User: The target is the response regulator receiver protein from Nitritalea halalkaliphila.

Target sequence: MLIIFKQILMMKLVLAGQNPYLKSIMNQYLAGIGYTVFCLDDASEGKLLVDRGEQIDLTLLLLDKEGFAKNFAQYLKEHYTANFGPIVGLKQESLAKREKEEAANFTDHLIDGFKTLSELSSHLPKALRTA

Starting minibinder: MSRRYREARREVKEILRENFPPLDARALIRALDAAGGKSEAGLREFLRQVESFFGRPLRRPRRAA

Predicted starting complex, target first:
């Protein structure tokens, strides 16, 4: 019973993206609501987490136009069979159908069009369930 | 840290509190503090990034004359 209520507060997330301001904002928010957040600047840093035996429950990727998020996801899948959990793409803007189809090639879930950080975070338990 | 910078930083925090729900504003303010910027230019860039991320302009509080 108590272990179940604490599992959400002990969940470990990888947070990645090109924009350091957005990573800091997301890090502060997620940490503030109880997640353990590992901010990565590139996917090769995932080796450090694997070597330490960290089990990642979910990986959050800030979607971009330059292909960083796609390459990050592909690198993790190629080089690590480690538990980085489901890959969730994040974009504040609502994406068009073609953009959603493109993101689906390298993400397991997409959260787009959110107006607040709390709205965004309300979708995270669902992403964990459907992995 | 100059008086002008401290005043600008306070104003940025007011803008964030005016434009976002309390939990969002708290995270944004903590990110501002953690960013380590020590200049007014850095504060303006932070606000520009927030506007870009949320896809909306931020209203400024009324300033006293």
């Amino acid at each position: 019973m108590l272990i179940i209520f604490k599992q959400i507060l002990m969940m470990k997330l990888v947070l990645a993206g090109q924009n350091p301001y957005l990573k800091s904002i997301m890090n502060q928010y997620l940490a503030g609501i109880g997640y353990t957040v590992f901010c990565l600047d590139d996917a090769s840093e995932g080796k450090l987490l694997v070597d330490r035996g960290e089990q990642i429950d979910l990986t959050l990727l800030l979607l971009d136009k330059e292909g960083f998020a796609k390459n990050f996801a592909q690198y993790l899948k190629e080089h690590y069979t480690a538990n980085f959990g489901p890959i969730v793409g994040l974009k504040q803007e609502s994406l068009a159908k073609r953009e959603k189809e493109e993101a689906a090639n390298f993400t397991d879930h997409l959260i787009d069009g959110f107006k607040t950080l709390s709205e965004l975070s309300s979708h995270l338990p669902k992403a964990l369930r459907t992995a | 840290m100059s008086r002008r910078y401290r005043e600008a930083r306070r104003e940025v925090k007011e803008i964030l509190r005016e434009n976002f729900p309390p939990l969002d504003a708290r995270a944004l303010i903590r990110a501002l503090d953690a960013a380590g910027g020590k200049s007014e230019a850095g504060l303006r860039e932070f606000l520009r990034q927030v506007e870009s991320f949320f896809g909306r302009p931020l209203r400024r509080p009324r300033r006293a004359a």

All structures here, and all verdicts on whether binding rises, falls or holds, are computed rather than measured.

Is the D24E+F54P variant predicted to bind the target worse?

Model: Yes, far worse. Binder D24, in helix 2, touches target T116 and L117 and hydrogen-bonds to the L117 backbone. F54, in helix 3, also meets L117, and its backbone hydrogen-bonds to target Q92. The variant cannot be placed reliably. Glutamate may overreach and proline may distort the helix, but their effects cannot be separated.

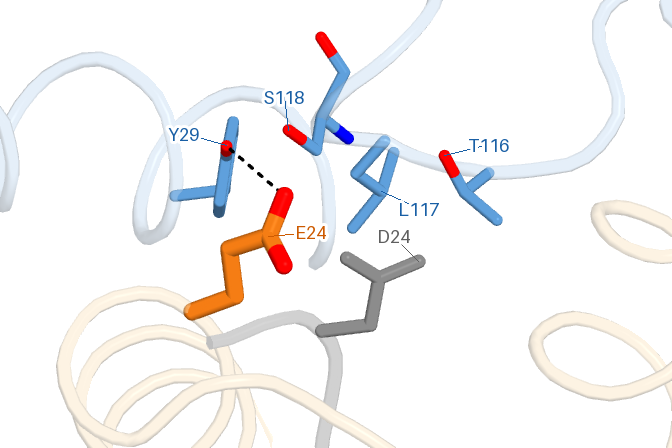
D24E near target T116 and L117, with the old side chain gray, the new one orange and target residues blue. Dashes in these pictures mark polar contacts in a single prediction; the description keeps to bonds found in a majority of the models.

User: Is R30Q a stronger or weaker predicted binder than the parent sequence?

Model: Weaker. Arginine and glutamine at this helix 2 position both lie against target Q28, so the contacts do not explain the drop. Arginine's length or charge may matter.

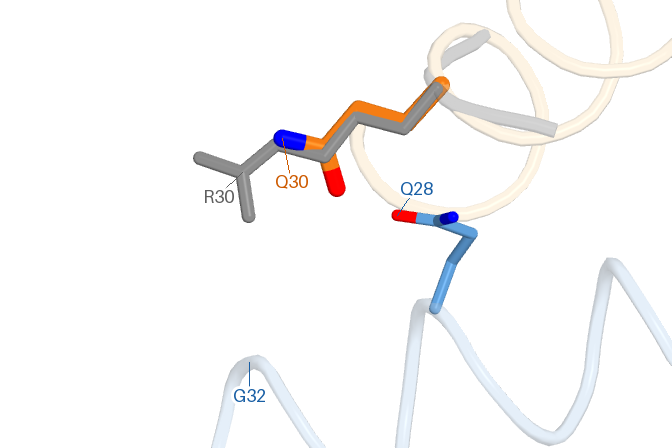
R30Q beside target Q28 and G32.

User: Categorise P21E as predicted: affinity-enhancing, affinity-reducing or affinity-neutral.

Model: Affinity-reducing. The binder's loop proline rests against target T116, whereas glutamate makes no lasting contact. The rigid ring may also help shape the approach to helix 2.

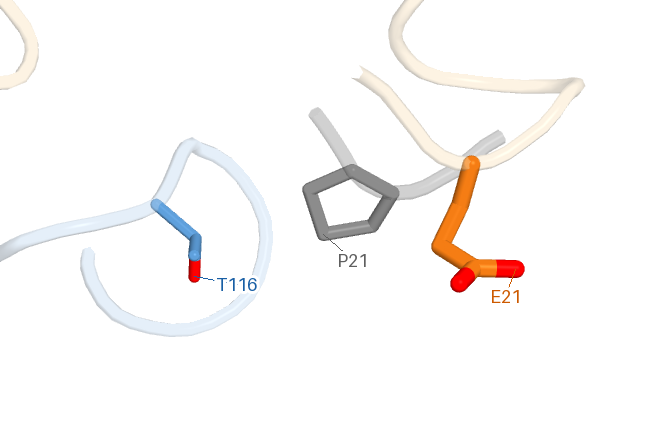
P21E near target T116.

User: What is the expected effect of R26K+F54P on binding?

Model: It is expected to diminish binding greatly. Binder R26, in helix 2, only grazes target G32, while F54 meets target Q92 and L117. Again no dependable binding arrangement emerges. Both variants with that result share F54P, which casts suspicion on the proline without isolating it.

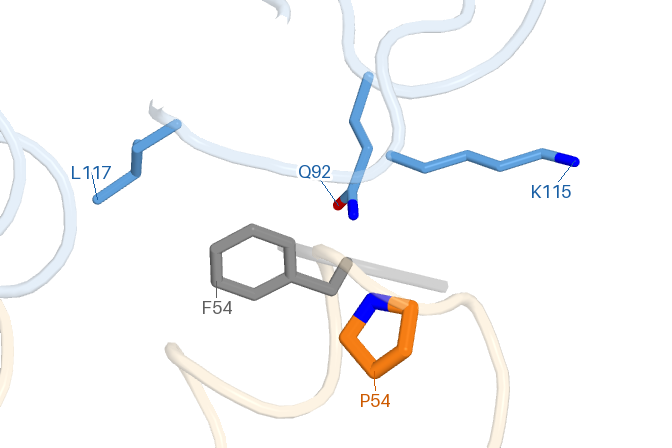
F54P near target Q92, K115 and L117.

User: Assess whether R26E damages predicted binding.

Model: It does; binding suffers in the model. Arginine's faint contact with target G32 disappears. That seems too little to explain the result, so the charge reversal may contribute.

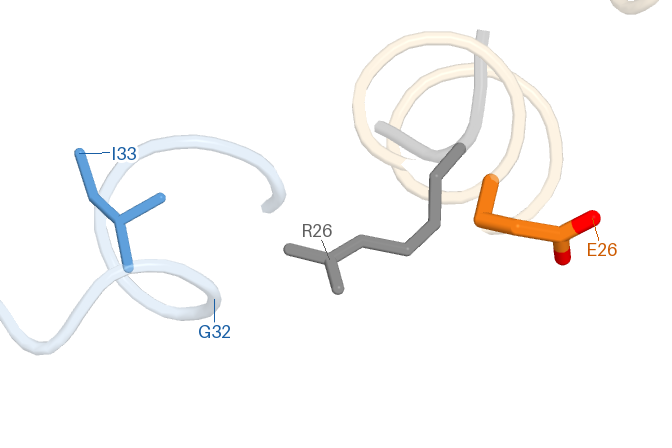
R26E near target G32 and I33.

User: Is G55H expected to bind worse?

Model: Yes, worse. This glycine in a binder loop just brushes target Q92. Histidine touches and hydrogen-bonds to target Q92 and E93, and binder F53 also gains contact with Q92. Added contacts do not account for a decline; perhaps the loop needs glycine's backbone freedom.

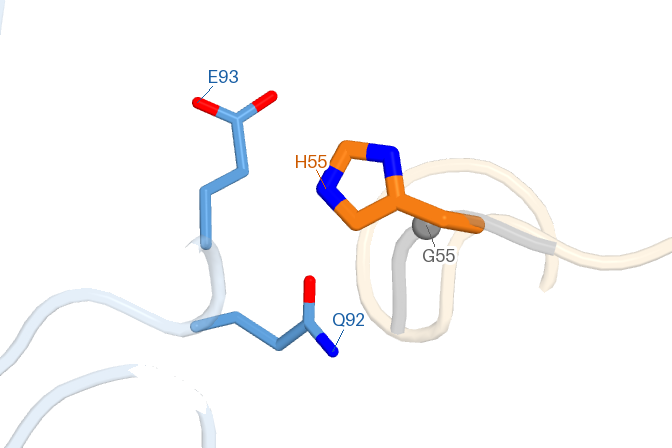
G55H beside target Q92 and E93.

User: Does L23E+L28M come out stronger or weaker than the parent sequence in the predictions?

Model: Stronger, and it becomes the parent sequence. Both replacements are in helix 2. Leucine 23 skims target Y29, and glutamate skims Y29 and S118. Methionine 28 lies against target I25, as leucine does. Its flexible chain may fit better, or glutamate may suit the interface edge, but neither can be credited alone.

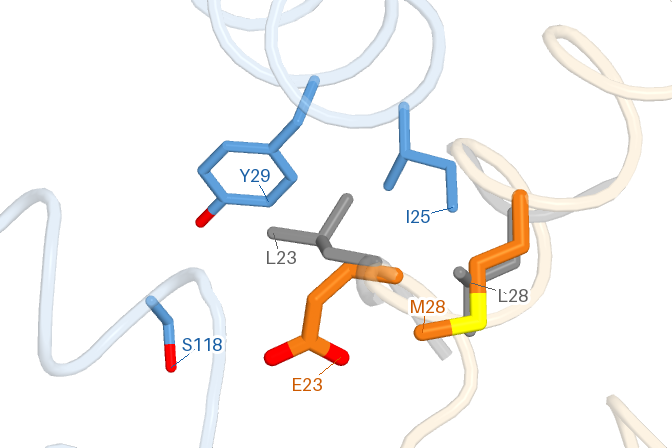
L28M and L23E with target I25, Y29 and S118.

User: Which predicted category fits D24Y+R30A: affinity-enhancing, affinity-reducing or affinity-neutral?

Model: Affinity-reducing, by a wide margin. In the parent sequence, D24 hydrogen-bonds to the backbone of target L117, and R30 meets target Q28. The variant has no trustworthy placement. Tyrosine is probably too bulky to stand in for aspartate, and alanine lacks arginine's reach; either could be responsible.

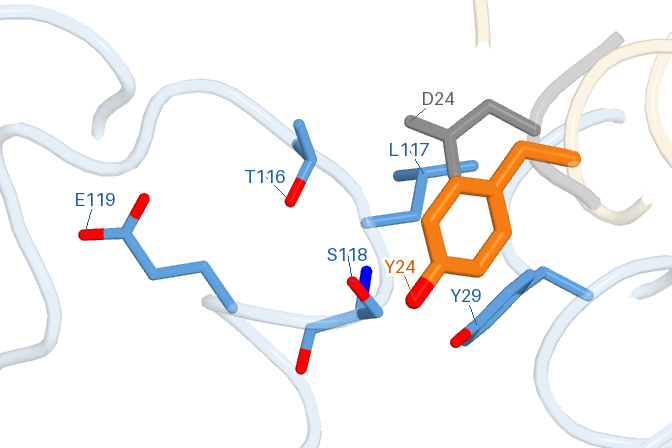
D24Y near target T116, L117 and S118, with the variant laid onto the earlier design's pose.

User: In short, what should F46I+F54Q do to binding?

Model: It is expected to weaken it sharply. Binder F46, in helix 3, covers target Y21 and I25, while F54 meets target L117. With both rings gone, the model cannot settle on a complex. Lost hydrophobic surface is a plausible cause, though each position's share is unknown.

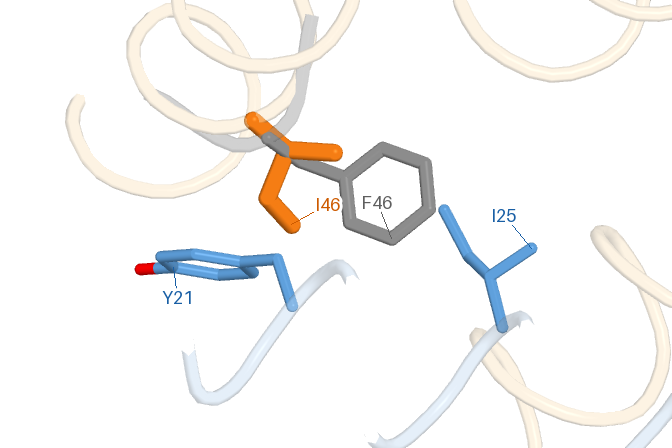
F46I near target Y21 and I25, with the variant laid onto the earlier design's pose.

User: Assess whether F54I alone harms binding in the model.

Model: It does; predicted binding suffers badly. Phenylalanine sits against target L117, but with isoleucine the binder's position becomes uncertain. This isolates position 54 and suggests that hydrophobicity is not enough: the ring's reach or flat shape seems to matter.

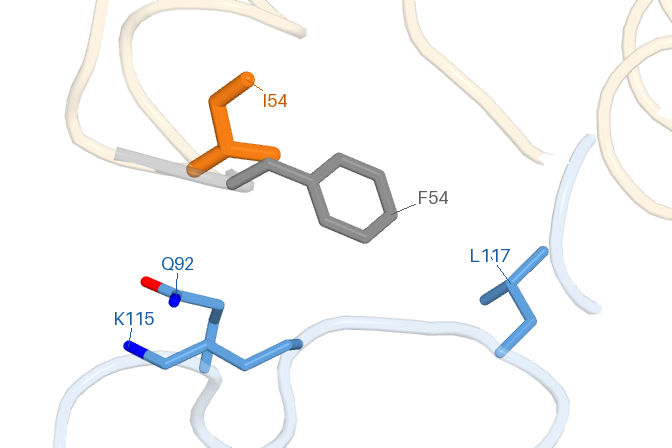
F54I near target Q92, K115 and L117, with the variant laid onto the earlier design's pose.

User: Is A31M going to bind worse, according to the predictions?

Model: Yes, much worse. Binder A31, in helix 2, nestles against target S24 and I25, and the methionine variant finds no convincing fit. The helices probably approach too closely here for a long side chain.

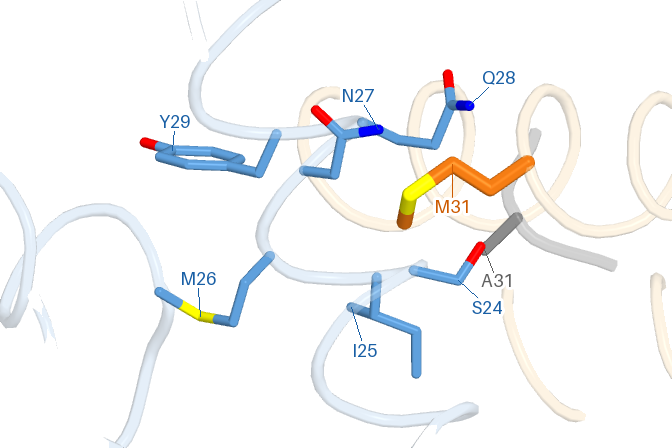
A31M near target S24, I25 and Q28, with the variant laid onto the earlier design's pose.

User: Is A8T+I29E modelled as stronger or weaker than the parent sequence?

Model: Stronger, so both replacements are carried forward. Neither position 8 in helix 1 nor position 29 in helix 2 holds a contact with the target, before or after. The contacts therefore offer no explanation; an effect on the binder's own fold or charge is possible.

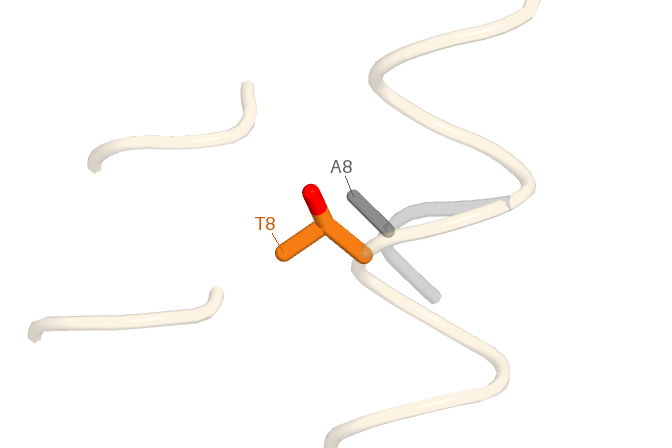
A8T, with no target residue close enough to be drawn.

User: Categorise the computed effect of F53Y+F54V on affinity.

Model: Strongly affinity-reducing. At binder position 53 in helix 3, tyrosine keeps phenylalanine's contacts with target L22, Q92 and F114, and adds a backbone hydrogen bond to Q92. In this parent sequence, F54 lies along target K115, T116 and L117 and has its own backbone hydrogen bond to Q92; valine merely grazes Q92. Given the F54I result, valine is the likelier cause.

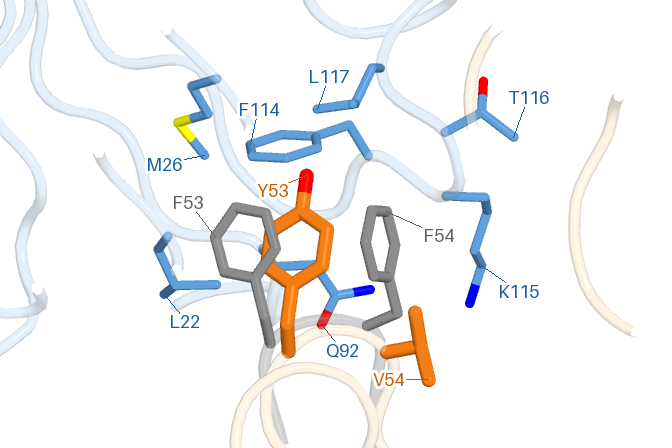
F53Y and F54V with target L22, Q92, F114 and L117.

User: What effect on binding is expected from M28F?

Model: A large decrease is expected. Phenylalanine keeps methionine's contact with target I25 and also reaches L117, but binder A27 loses touch with target Q28. The rigid ring may shift helix 2 in a space that accommodates leucine or methionine.

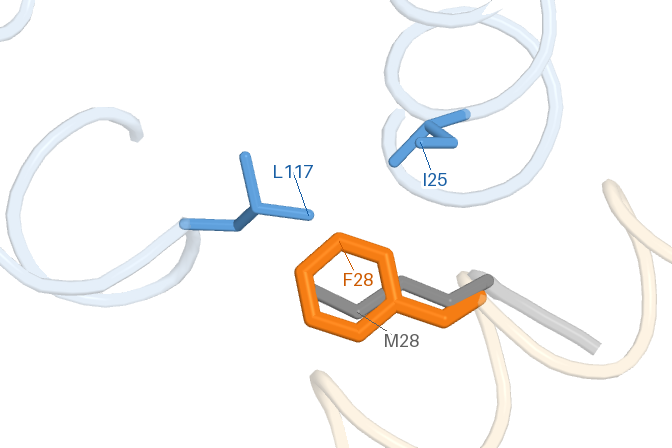
M28F beside target I25 and L117.

User: Assess whether F46R+F53L damages modelled binding.

Model: It does; binding is predicted to suffer. Arginine 46 keeps target Y21 but loses I25, and leucine 53 keeps target L22 and Q92 but loses F114. Binder M28 gains a backbone hydrogen bond to target Y21, which binder A31 now touches too. Meanwhile, binder E45 leaves Y21, and binder Q49 loses its hydrogen bond to target N19. A charge probably suits the hydrophobic patch poorly, but neither replacement is isolated.

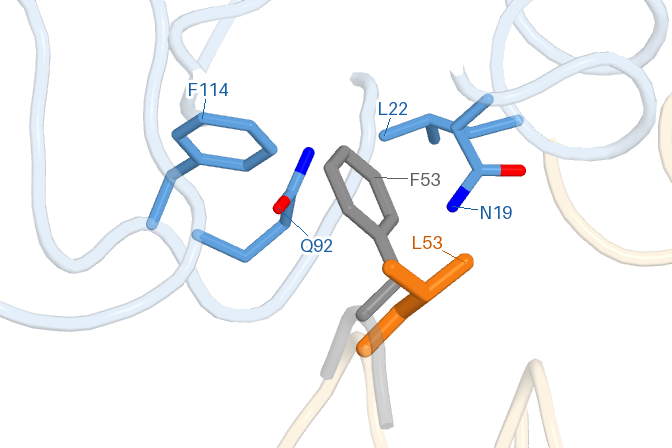
F53L near target L22, Q92 and F114.

User: On the current parent sequence, is F54I predicted to bind worse?

Model: Yes, far worse again. Here phenylalanine spans target K115, T116 and L117, with a backbone hydrogen bond to Q92, while isoleucine leaves the complex unresolved. The apparent need for the ring persists with A8T+I29E present.

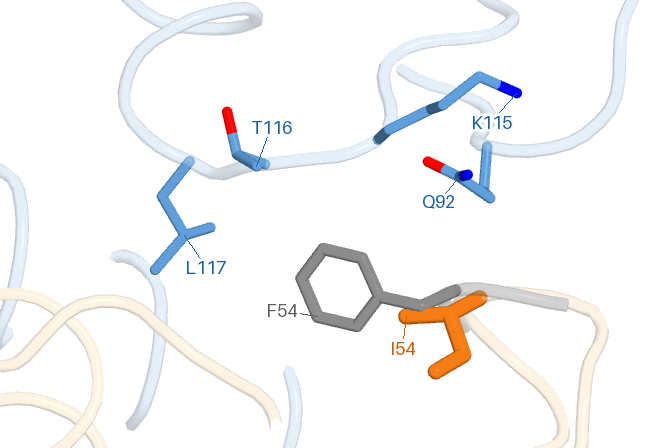
F54I near target Q92, K115, T116 and L117, with the variant laid onto the earlier design's pose.

User: Is F53I a stronger or weaker predicted binder than the parent sequence?

Model: Stronger, and it is kept. Isoleucine retains target L22 but trades Q92 and F114 for N19 and Y21. The smaller, branched side chain may sit better against the start of that target helix. Binder E45's contact with Y21 and Q49's hydrogen bond to N19 both disappear, so they seem dispensable here.

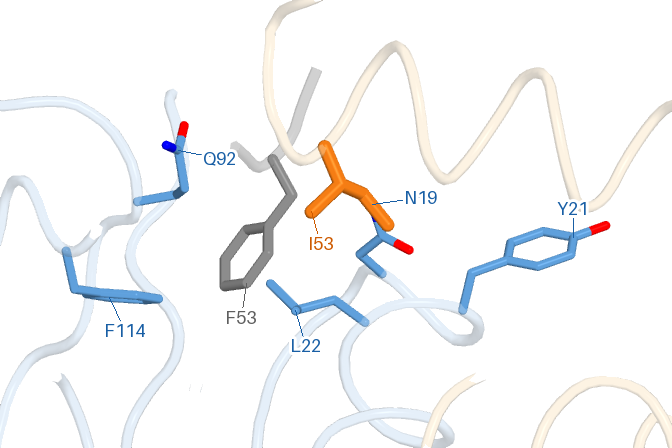
F53I among target N19, Y21, L22, Q92 and F114.

User: Which design is best overall, and what does this target want from a binder?

Model: The best carries A8T+L23E+L28M+I29E+F53I. It is predicted to bind far better than the starting design, with a confidently modelled interface.

Final sequence: MSRRYRETRREVKEILRENFPPEDARAMERALDAAGGKSEAGLREFLRQVESIFGRPLRRPRRAA

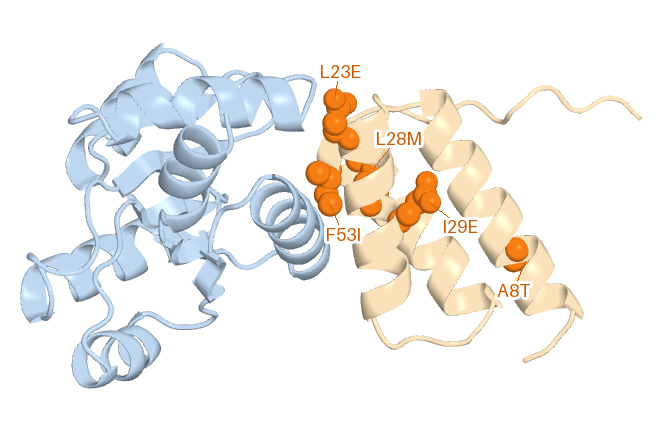
The final complex, with the target pale blue, the binder pale orange and side chains that differ from the start as orange spheres.

The predictions favor hydrophobic side chains of the right size against target Y21, L22 and I25: methionine at binder position 28, a small alanine at 31, phenylalanine at 46 and isoleucine at 53, with Q49 also meeting Y21. They favor keeping binder P21 by target T116, binder D24 for its hydrogen bond to the target L117 backbone, and binder A27 and R30 by target Q28. The evidence for D24 and F46 comes only from paired replacements, as does that for M28 over leucine, and A27 is never varied.

They also favor keeping binder F54. Although it is not among the final design's steady contacts, every variant replacing it fares far worse. What they disfavor is an aromatic ring at 28, a long side chain at 31, glutamate at 21 or 26, glutamine at 30 and histidine in place of G55. Extra contacts alone do not ensure better predicted binding.